Student: The target is a bacterial HicA family toxin of a type II toxin-antitoxin system: MRRRHQRTLERMRAVPTPADIRWAEIASLLNALGVVLVERAGSRVQLVKGSDSIVVHKPHPSPETRRETVRDILRFIERIEG

The starting nanobody, numbered sequentially along its chain, is: QVQLVETGGGLVQPGGSLKLSCAASGSTSTINVMGWYRQAPGKQRELVATMSRGGNSYSEDSVKGRFTISRDNAKNTVYLQMNSLKPEDTAVYYCNALDTAYGPREYWGQGTQVTVSS

Backbone model:
């Protein structure tokens, strides 16, 4: 895993959860972890790996990802990596 | 290849209930997630609810508390229990399956009509 992706993951794990993580950074990390991202109408993105899937909203119009979404995605990453 | 067959649609009065079923057959062992979409006349198809093979569910806000998705993995069947139905729920409901084992592949059923009208 590239150093950039390790930094993104570390930022997602920070307490309190940062509000300034851009969606593009999280999407890049998810791709590197082998997660399939399927875009759906209304800014929904379906995240899929193995037997697991969640649906999140990507941010709009601001590029920053809501803290709740960051936490949801981190929990997903920990399930697929754990 | 995967075939999806929906059942359970029909005509119902406002406030009524329906239960939709979608049975998957064929090469189903690698399906990651199944779900329900709907399309009203003149509108885009929209996501309603999903259930992953591992049991994580998602429902759209417009149906939360009224619709419940469930899955029987042994039967490769997903269900949508639809309660407190409103005229706005009138649509063709489609089953969807997503399989990412050999690159993402989607499968769609033919759809079942749900009509909520007095």
């Amino acid at each position: 895993m590239r150093r950039r992706h390790q930094r993104t993951l570390e930022r997602m794990r920070a307490v309190p959860t940062p509000a300034d993580i851009r969606w593009a950074e999280i999407a890049s990390l998810l791709n590197a972890l082998g997660v399939v991202l399927v875009e759906r109408a209304g800014s929904r993105v379906q995240l899929v790996k193995g037997s697991d899937s969640i649906v999140v909203h990507k941010p709009h119009p601001s590029p920053e990802t809501r803290r709740e979404t960051v936490r949801d995605i981190l929990r997903f990453i920990e399930r697929i990596e754990g | 290849q995967v075939q999806l067959v929906e059942t359970g649609g029909g005509l119902v009065q406002p406030g009524g209930s329906l239960k939709l079923s979608c049975a998957a057959s064929g090469s189903t062992s690698t399906i990651n997630v199944m779900g329900w979409y709907r399309q009203a006349p003149g509108k885009q198809r929209e996501l309603v609810a999903t259930m992953s093979r591992g049991g994580n569910s998602y429902s759209e806000d417009s149906v939360k508390g009224r619709f419940t998705i469930s899955r029987d993995n042994a039967k490769n069947t997903v269900y949508l229990q639809m309660n407190s139905l409103k005229p706005e729920d009138t649509a063709v409901y489609y089953c969807n399956a997503l399989d990412t084992a050999y690159g993402p592949r989607e499968y769609w059923g033919q759809g079942t009509q749900v009509t909520v009208s007095s």

Tutor: Every structure and outcome here is a computed prediction, with no laboratory measurement behind it.

Student: Do Arg53Ser and Asn56Ser together, in the binder's CDR2, improve, impair or maintain binding?

Tutor: They are predicted to improve it, and this variant becomes the current lead. Asn56 only grazes the target, whereas Ser56 hydrogen-bonds to target Asp52. Ser53 gives up the arginine's packing against target Ser51. The new hydrogen bond is a plausible cause, but this variant cannot separate the two changes.

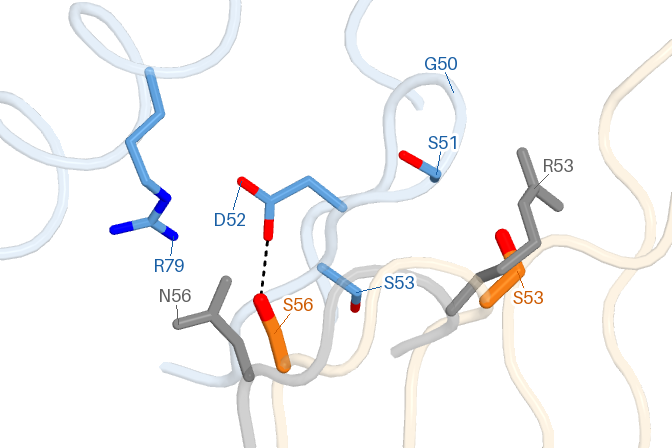
Arg53Ser and Asn56Ser, with old side chains in gray, new ones in orange, and target Gly50, Ser51, Asp52, Ser53 and Arg79 in blue. The close-ups each come from a single predicted structure, whose polar contacts are dashed; only those that persist from model to model count as bonds in the text.

Student: Does the Ser52Ala variant bind less well than the current lead?

Tutor: No, just as well in the prediction, so the lead keeps Ser52. Alanine loses the hydrogen bond to the backbone of target Ser51, but still rests against target Asp52 and adds target Ser53. The hydroxyl appears dispensable.

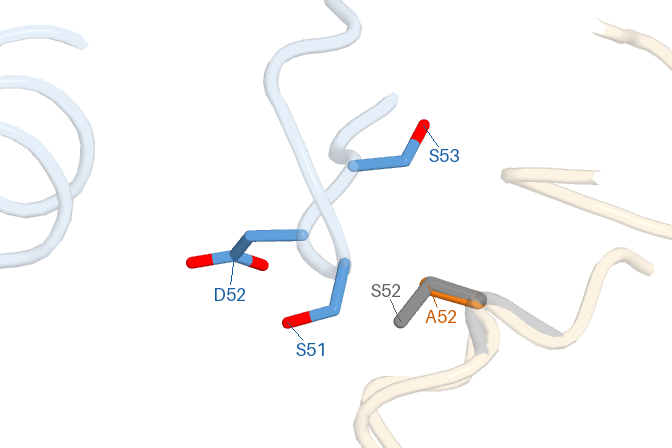
Ser52Ala beside target Ser51, Asp52 and Ser53.

Student: What would you expect from Thr50Pro in CDR2?

Tutor: Expect weaker binding. Both residues only brush target Gln46 and Val55, so the contacts don't explain it. Proline restricts the backbone and lacks an amide hydrogen, which may disturb the binder's local structure.

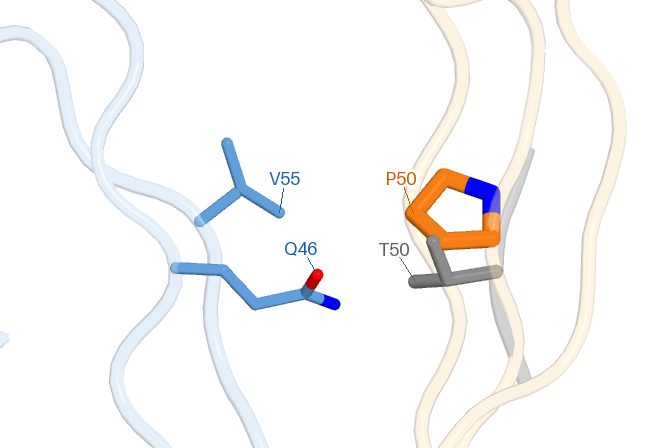
Thr50Pro with target Gln46 and Val55.

Student: Good or bad for binding: Ser52Leu?

Tutor: Very bad, by the prediction. Serine sits against target Ser51 and Asp52, but with leucine the binder cannot be placed reliably. Since alanine is tolerated, bulk is a likelier problem than the missing hydrogen bond.

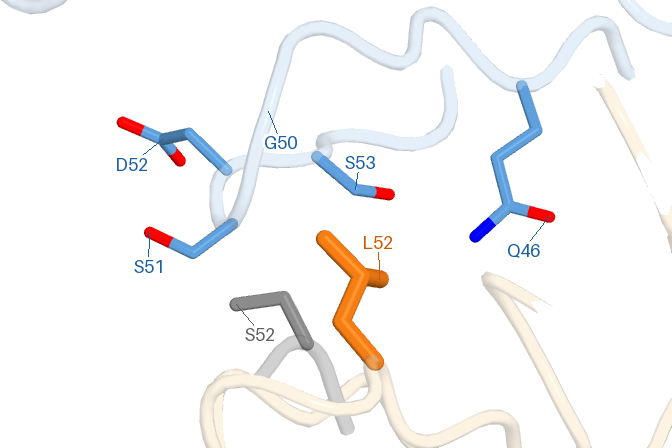
Ser52Leu with target Gln46 and Gly50 through Ser53.

Student: How would you estimate the effect of Ser52Met combined with Pro104Leu in CDR3?

Tutor: It greatly impairs predicted binding. In the lead, Ser52 bonds to target Ser51 and Pro104 lies against target Val36; the variant yields no trustworthy arrangement. Crowding at binder position 52 would fit the leucine result, though either change could contribute.

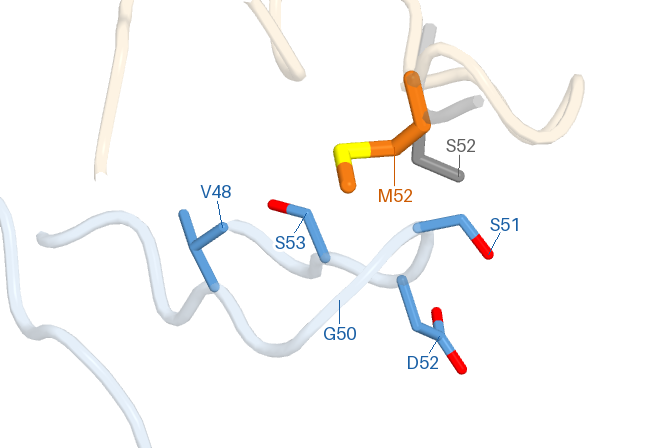
Ser52Met with target Val48 and Gly50 through Ser53.

Student: Does Tyr58Phe, in CDR2, weaken binding relative to the current lead?

Tutor: No, modelled binding is about equal, and Tyr58 stays. Either ring packs against target Val55, suggesting that this nonpolar contact has no need of the hydroxyl.

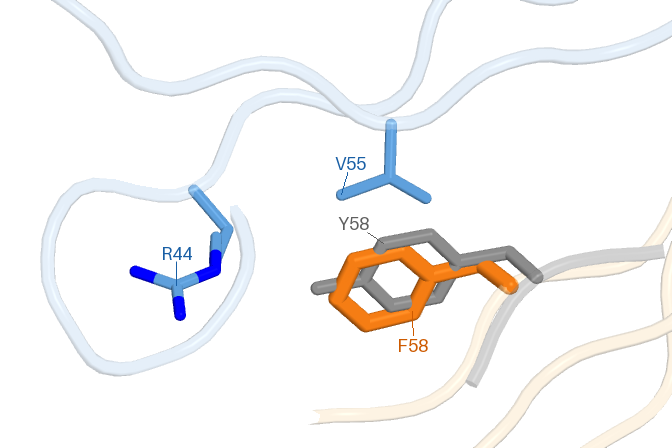
Tyr58Phe near target Arg44 and Val55.

Student: What should I expect if Arg105Gln is applied to CDR3?

Tutor: Expect roughly unchanged binding, so the lead stands. Neither side chain keeps a steady contact with the target, which probably explains why removing the charge matters little.

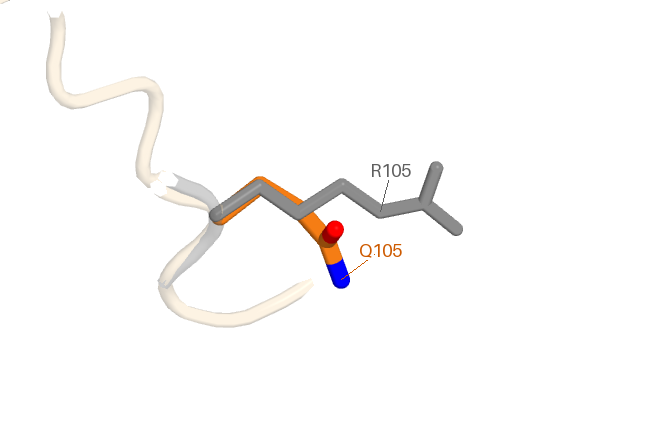
Arg105Gln, with no target residue close enough to be drawn.

Student: Is Val33Leu, in CDR1, good or bad for binding?

Tutor: Bad, as modelled. Valine nestles against target Val48, while leucine only skims target Gln46, Val48 and Ser53. Binder Leu98 also shifts from target Val38 to Val48. The longer side chain seems to fit less well despite being hydrophobic too.

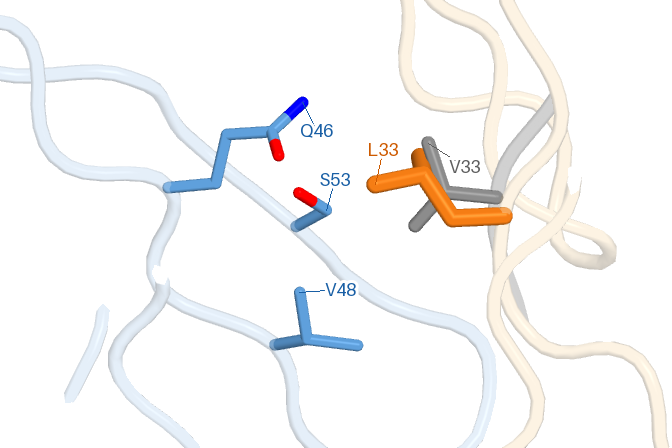
Val33Leu with target Gln46, Val48 and Ser53.

Student: Estimate whether Leu98Val, in CDR3, improves, impairs or maintains binding.

Tutor: It is predicted to maintain it, and Leu98 is retained. Both residues pack against target Val38, so a smaller hydrophobic side chain apparently serves as well.

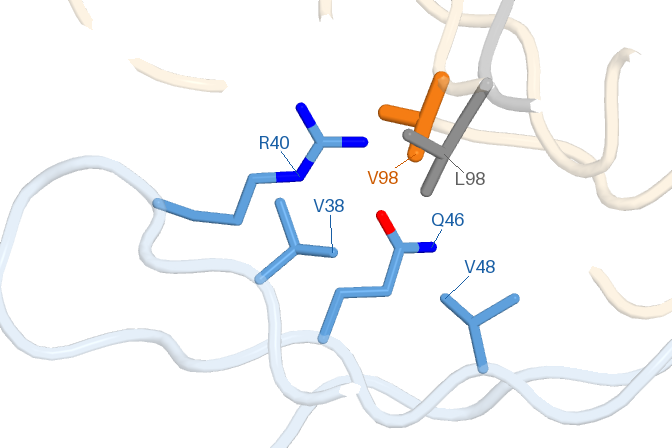
Leu98Val with target Val38, Arg40, Gln46 and Val48.

Student: Does the binder's Ser53Gly variant bind less well than the current lead?

Tutor: Yes, less well in the prediction. Serine lightly touches target Gly50 and Ser51, and glycine only Ser51. That small difference hardly explains the loss; glycine's flexibility may loosen CDR2.

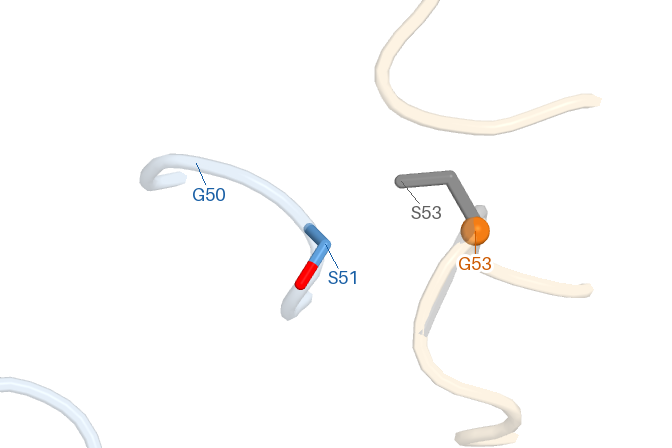
Binder Ser53Gly beside target Gly50 and Ser51.

Student: What would you expect from Thr100Val in CDR3?

Tutor: Expect stronger binding, and this variant becomes the current lead. Both residues lie against target Val36 and Val48. Valine has threonine's shape with a methyl replacing the hydroxyl, which probably suits that nonpolar patch. Elsewhere, binder Val33 moves from target Val48 to Gln46, binder Pro104 moves from target Val36 to Val38, and binder Asn96 gains a hydrogen bond to target Arg40.

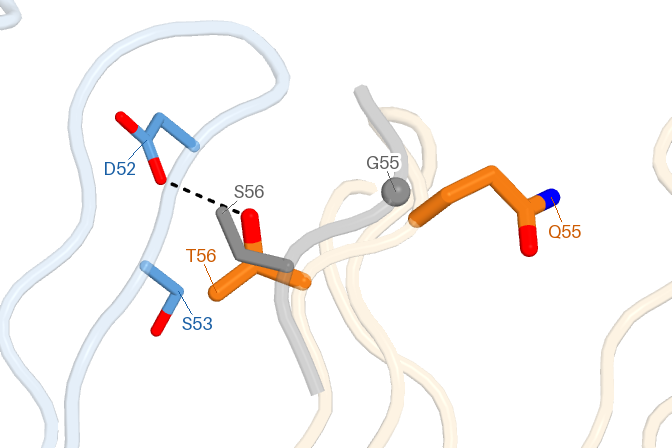
Gly55Gln and Ser56Thr with target Asp52 and Ser53.

Student: Before building on Val100, consider Gly55Gln with Ser56Thr, in CDR2. That variant comes just before Thr100Val and is compared with the lead carrying only Arg53Ser and Asn56Ser. Good or bad for binding?

Tutor: Neither, by the prediction, and the pair is not carried forward. Gly55 grazes target Ser51, while Gln55 makes no lasting contact. Thr56 preserves the hydrogen bond to target Asp52, suggesting that either small hydroxyl side chain can serve that carboxylate.

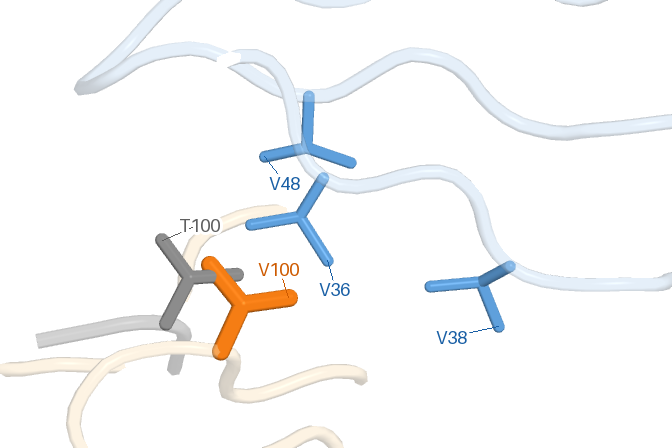
Thr100Val with target Val36, Val38 and Val48.

Student: On the current lead, with Val100, does Val33Tyr improve, impair or maintain binding?

Tutor: It is predicted to impair it severely. Valine packs against target Gln46 in the lead, whereas tyrosine leaves the binder without a dependable placement. The ring is probably too large for a site where even leucine does worse.

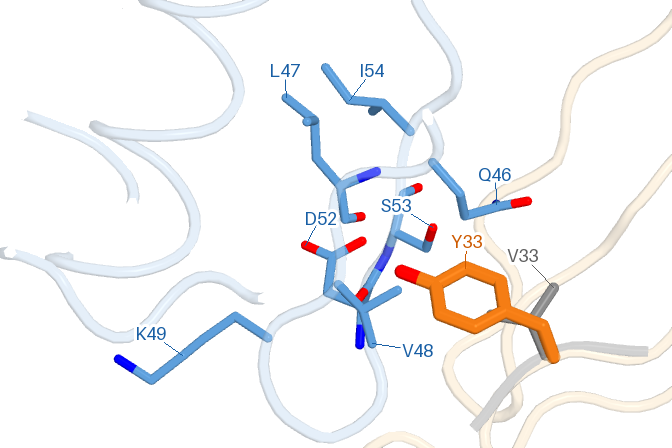
Val33Tyr laid onto the earlier design's pose, with target Gln46 through Lys49 and Asp52 through Ile54.

Student: Does the binder do less well with Ser53Arg, which restores its starting residue?

Tutor: No, computed binding is about the same, and Ser53 stays. Arginine packs against target Ser51, which serine only brushes. This neutral reversal suggests that Asn56Ser supplies the gain in the first variant.

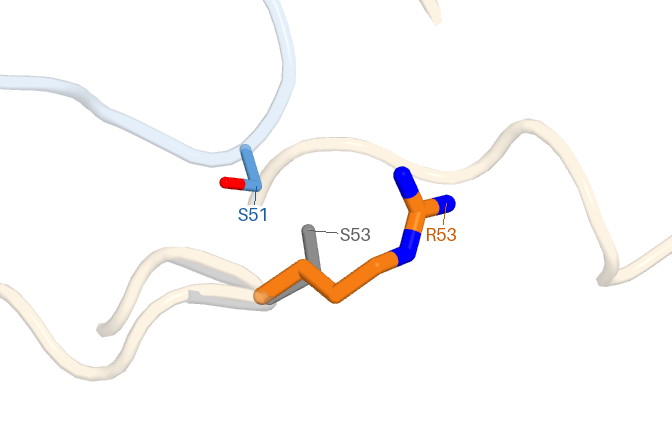
Binder Ser53Arg beside target Ser51.

Student: What would you expect with Val33His?

Tutor: Expect much weaker binding. In place of valine's contact with target Gln46, there is no reliable complex to inspect. Leucine, tyrosine and histidine differ chemically but are all larger than valine, which points to limited room.

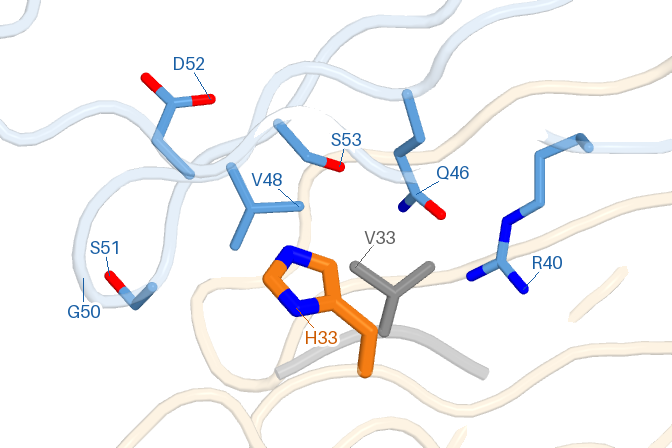
Val33His with target Arg40, Gln46, Val48 and Gly50 through Ser53.

Student: Good or bad for binding: Val100Leu?

Tutor: Bad, in the prediction. Leucine still meets target Val36 and Val48, but binder Pro104 loses its packing against target Val38. The patch seems to prefer valine's compact shape, so being hydrophobic is probably not enough.

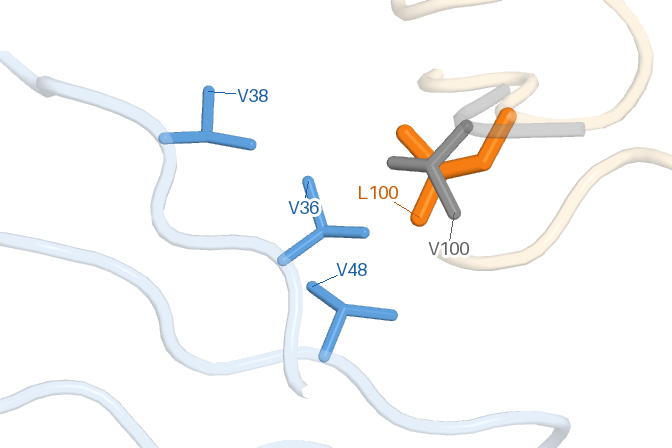
Val100Leu with target Val36, Val38 and Val48.

Student: Estimate whether Glu106Asp, in CDR3, improves, impairs or maintains binding.

Tutor: It improves predicted binding and becomes the current lead. Both acids form a salt bridge with target Arg40. With aspartate, binder Val33 returns from target Gln46 to Val48 and binder Pro104 regains target Val36, though binder Asn96 loses its bond to Arg40. The shorter side chain may hold the charge pair while letting nearby nonpolar contacts settle better.

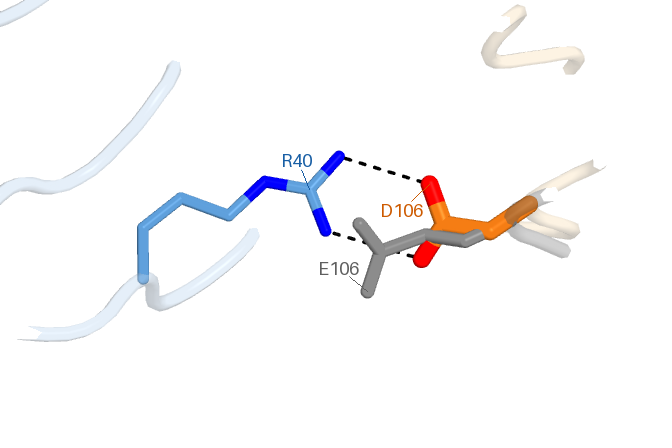
Glu106Asp beside target Arg40.

Student: Does the variant with Leu98Tyr and Pro104Met bind less well than the current lead?

Tutor: Yes, far less well as modelled. Tyr98 keeps leucine's contact with target Val38, but Met104 reaches only target Val36, where proline covers both. Binder Val33 also slips from target Val48 to Ser53. Added bulk or the loss of proline's rigidity could be responsible; neither change is isolated.

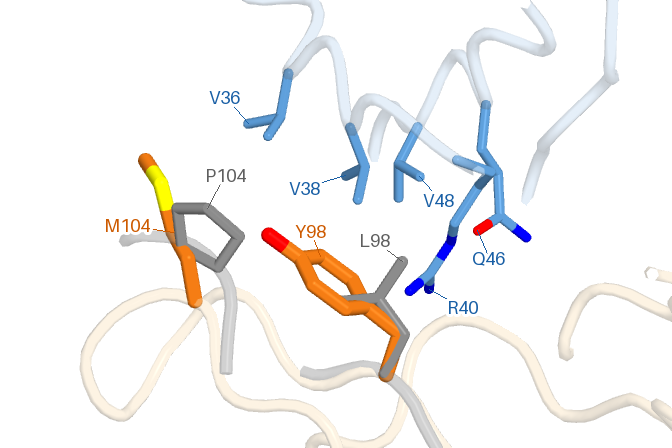
Leu98Tyr and Pro104Met with target Val36, Val38, Arg40, Gln46 and Val48.

Student: Which design is best overall?

Tutor: The one carrying Arg53Ser, Asn56Ser, Thr100Val and Glu106Asp, predicted to bind far better than the start and with a confidently modelled interface: QVQLVETGGGLVQPGGSLKLSCAASGSTSTINVMGWYRQAPGKQRELVATMSSGGSSYSEDSVKGRFTISRDNAKNTVYLQMNSLKPEDTAVYYCNALDVAYGPRDYWGQGTQVTVSS

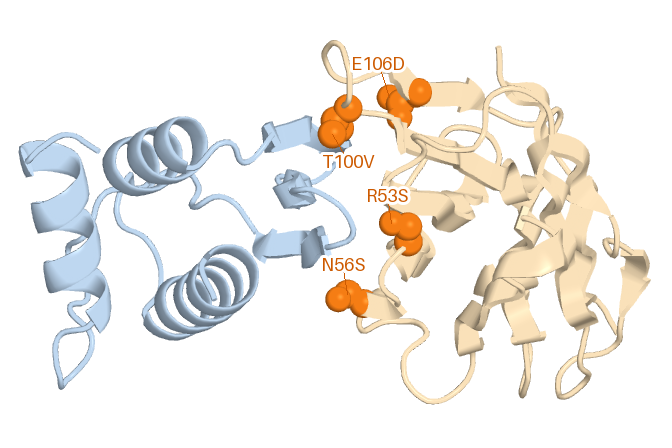
The final complex, with the target in pale blue, the binder in pale orange and side chains that differ from the start as orange spheres.

Student: What does this target want from a binder?

Tutor: The predictions favor compact nonpolar side chains against the target's strand residues Val36, Val38 and Val48, supplied by binder Val33, Leu98, Val100 and Pro104. Binder Leu47 and Tyr58 cover target Val55, and phenylalanine serves equally at 58.

Around that patch, they favor matched polar partners: a short acid at binder 106 for target Arg40, and a small hydroxyl side chain at binder 56 for target Asp52. The final model also has binder Tyr37 bonding to target Arg40 and Gln46, binder Glu60 pairing with target Arg44, and binder Asn32 and Gly54 bonding to the backbone of the target's Gly50–Ser51 loop, though no variant tests those positions.

They favor keeping binder position 52 as small as serine or alanine, and avoiding anything larger than valine at 33, leucine at 100, proline at 50, glycine at 53, and Leu98Tyr combined with Pro104Met.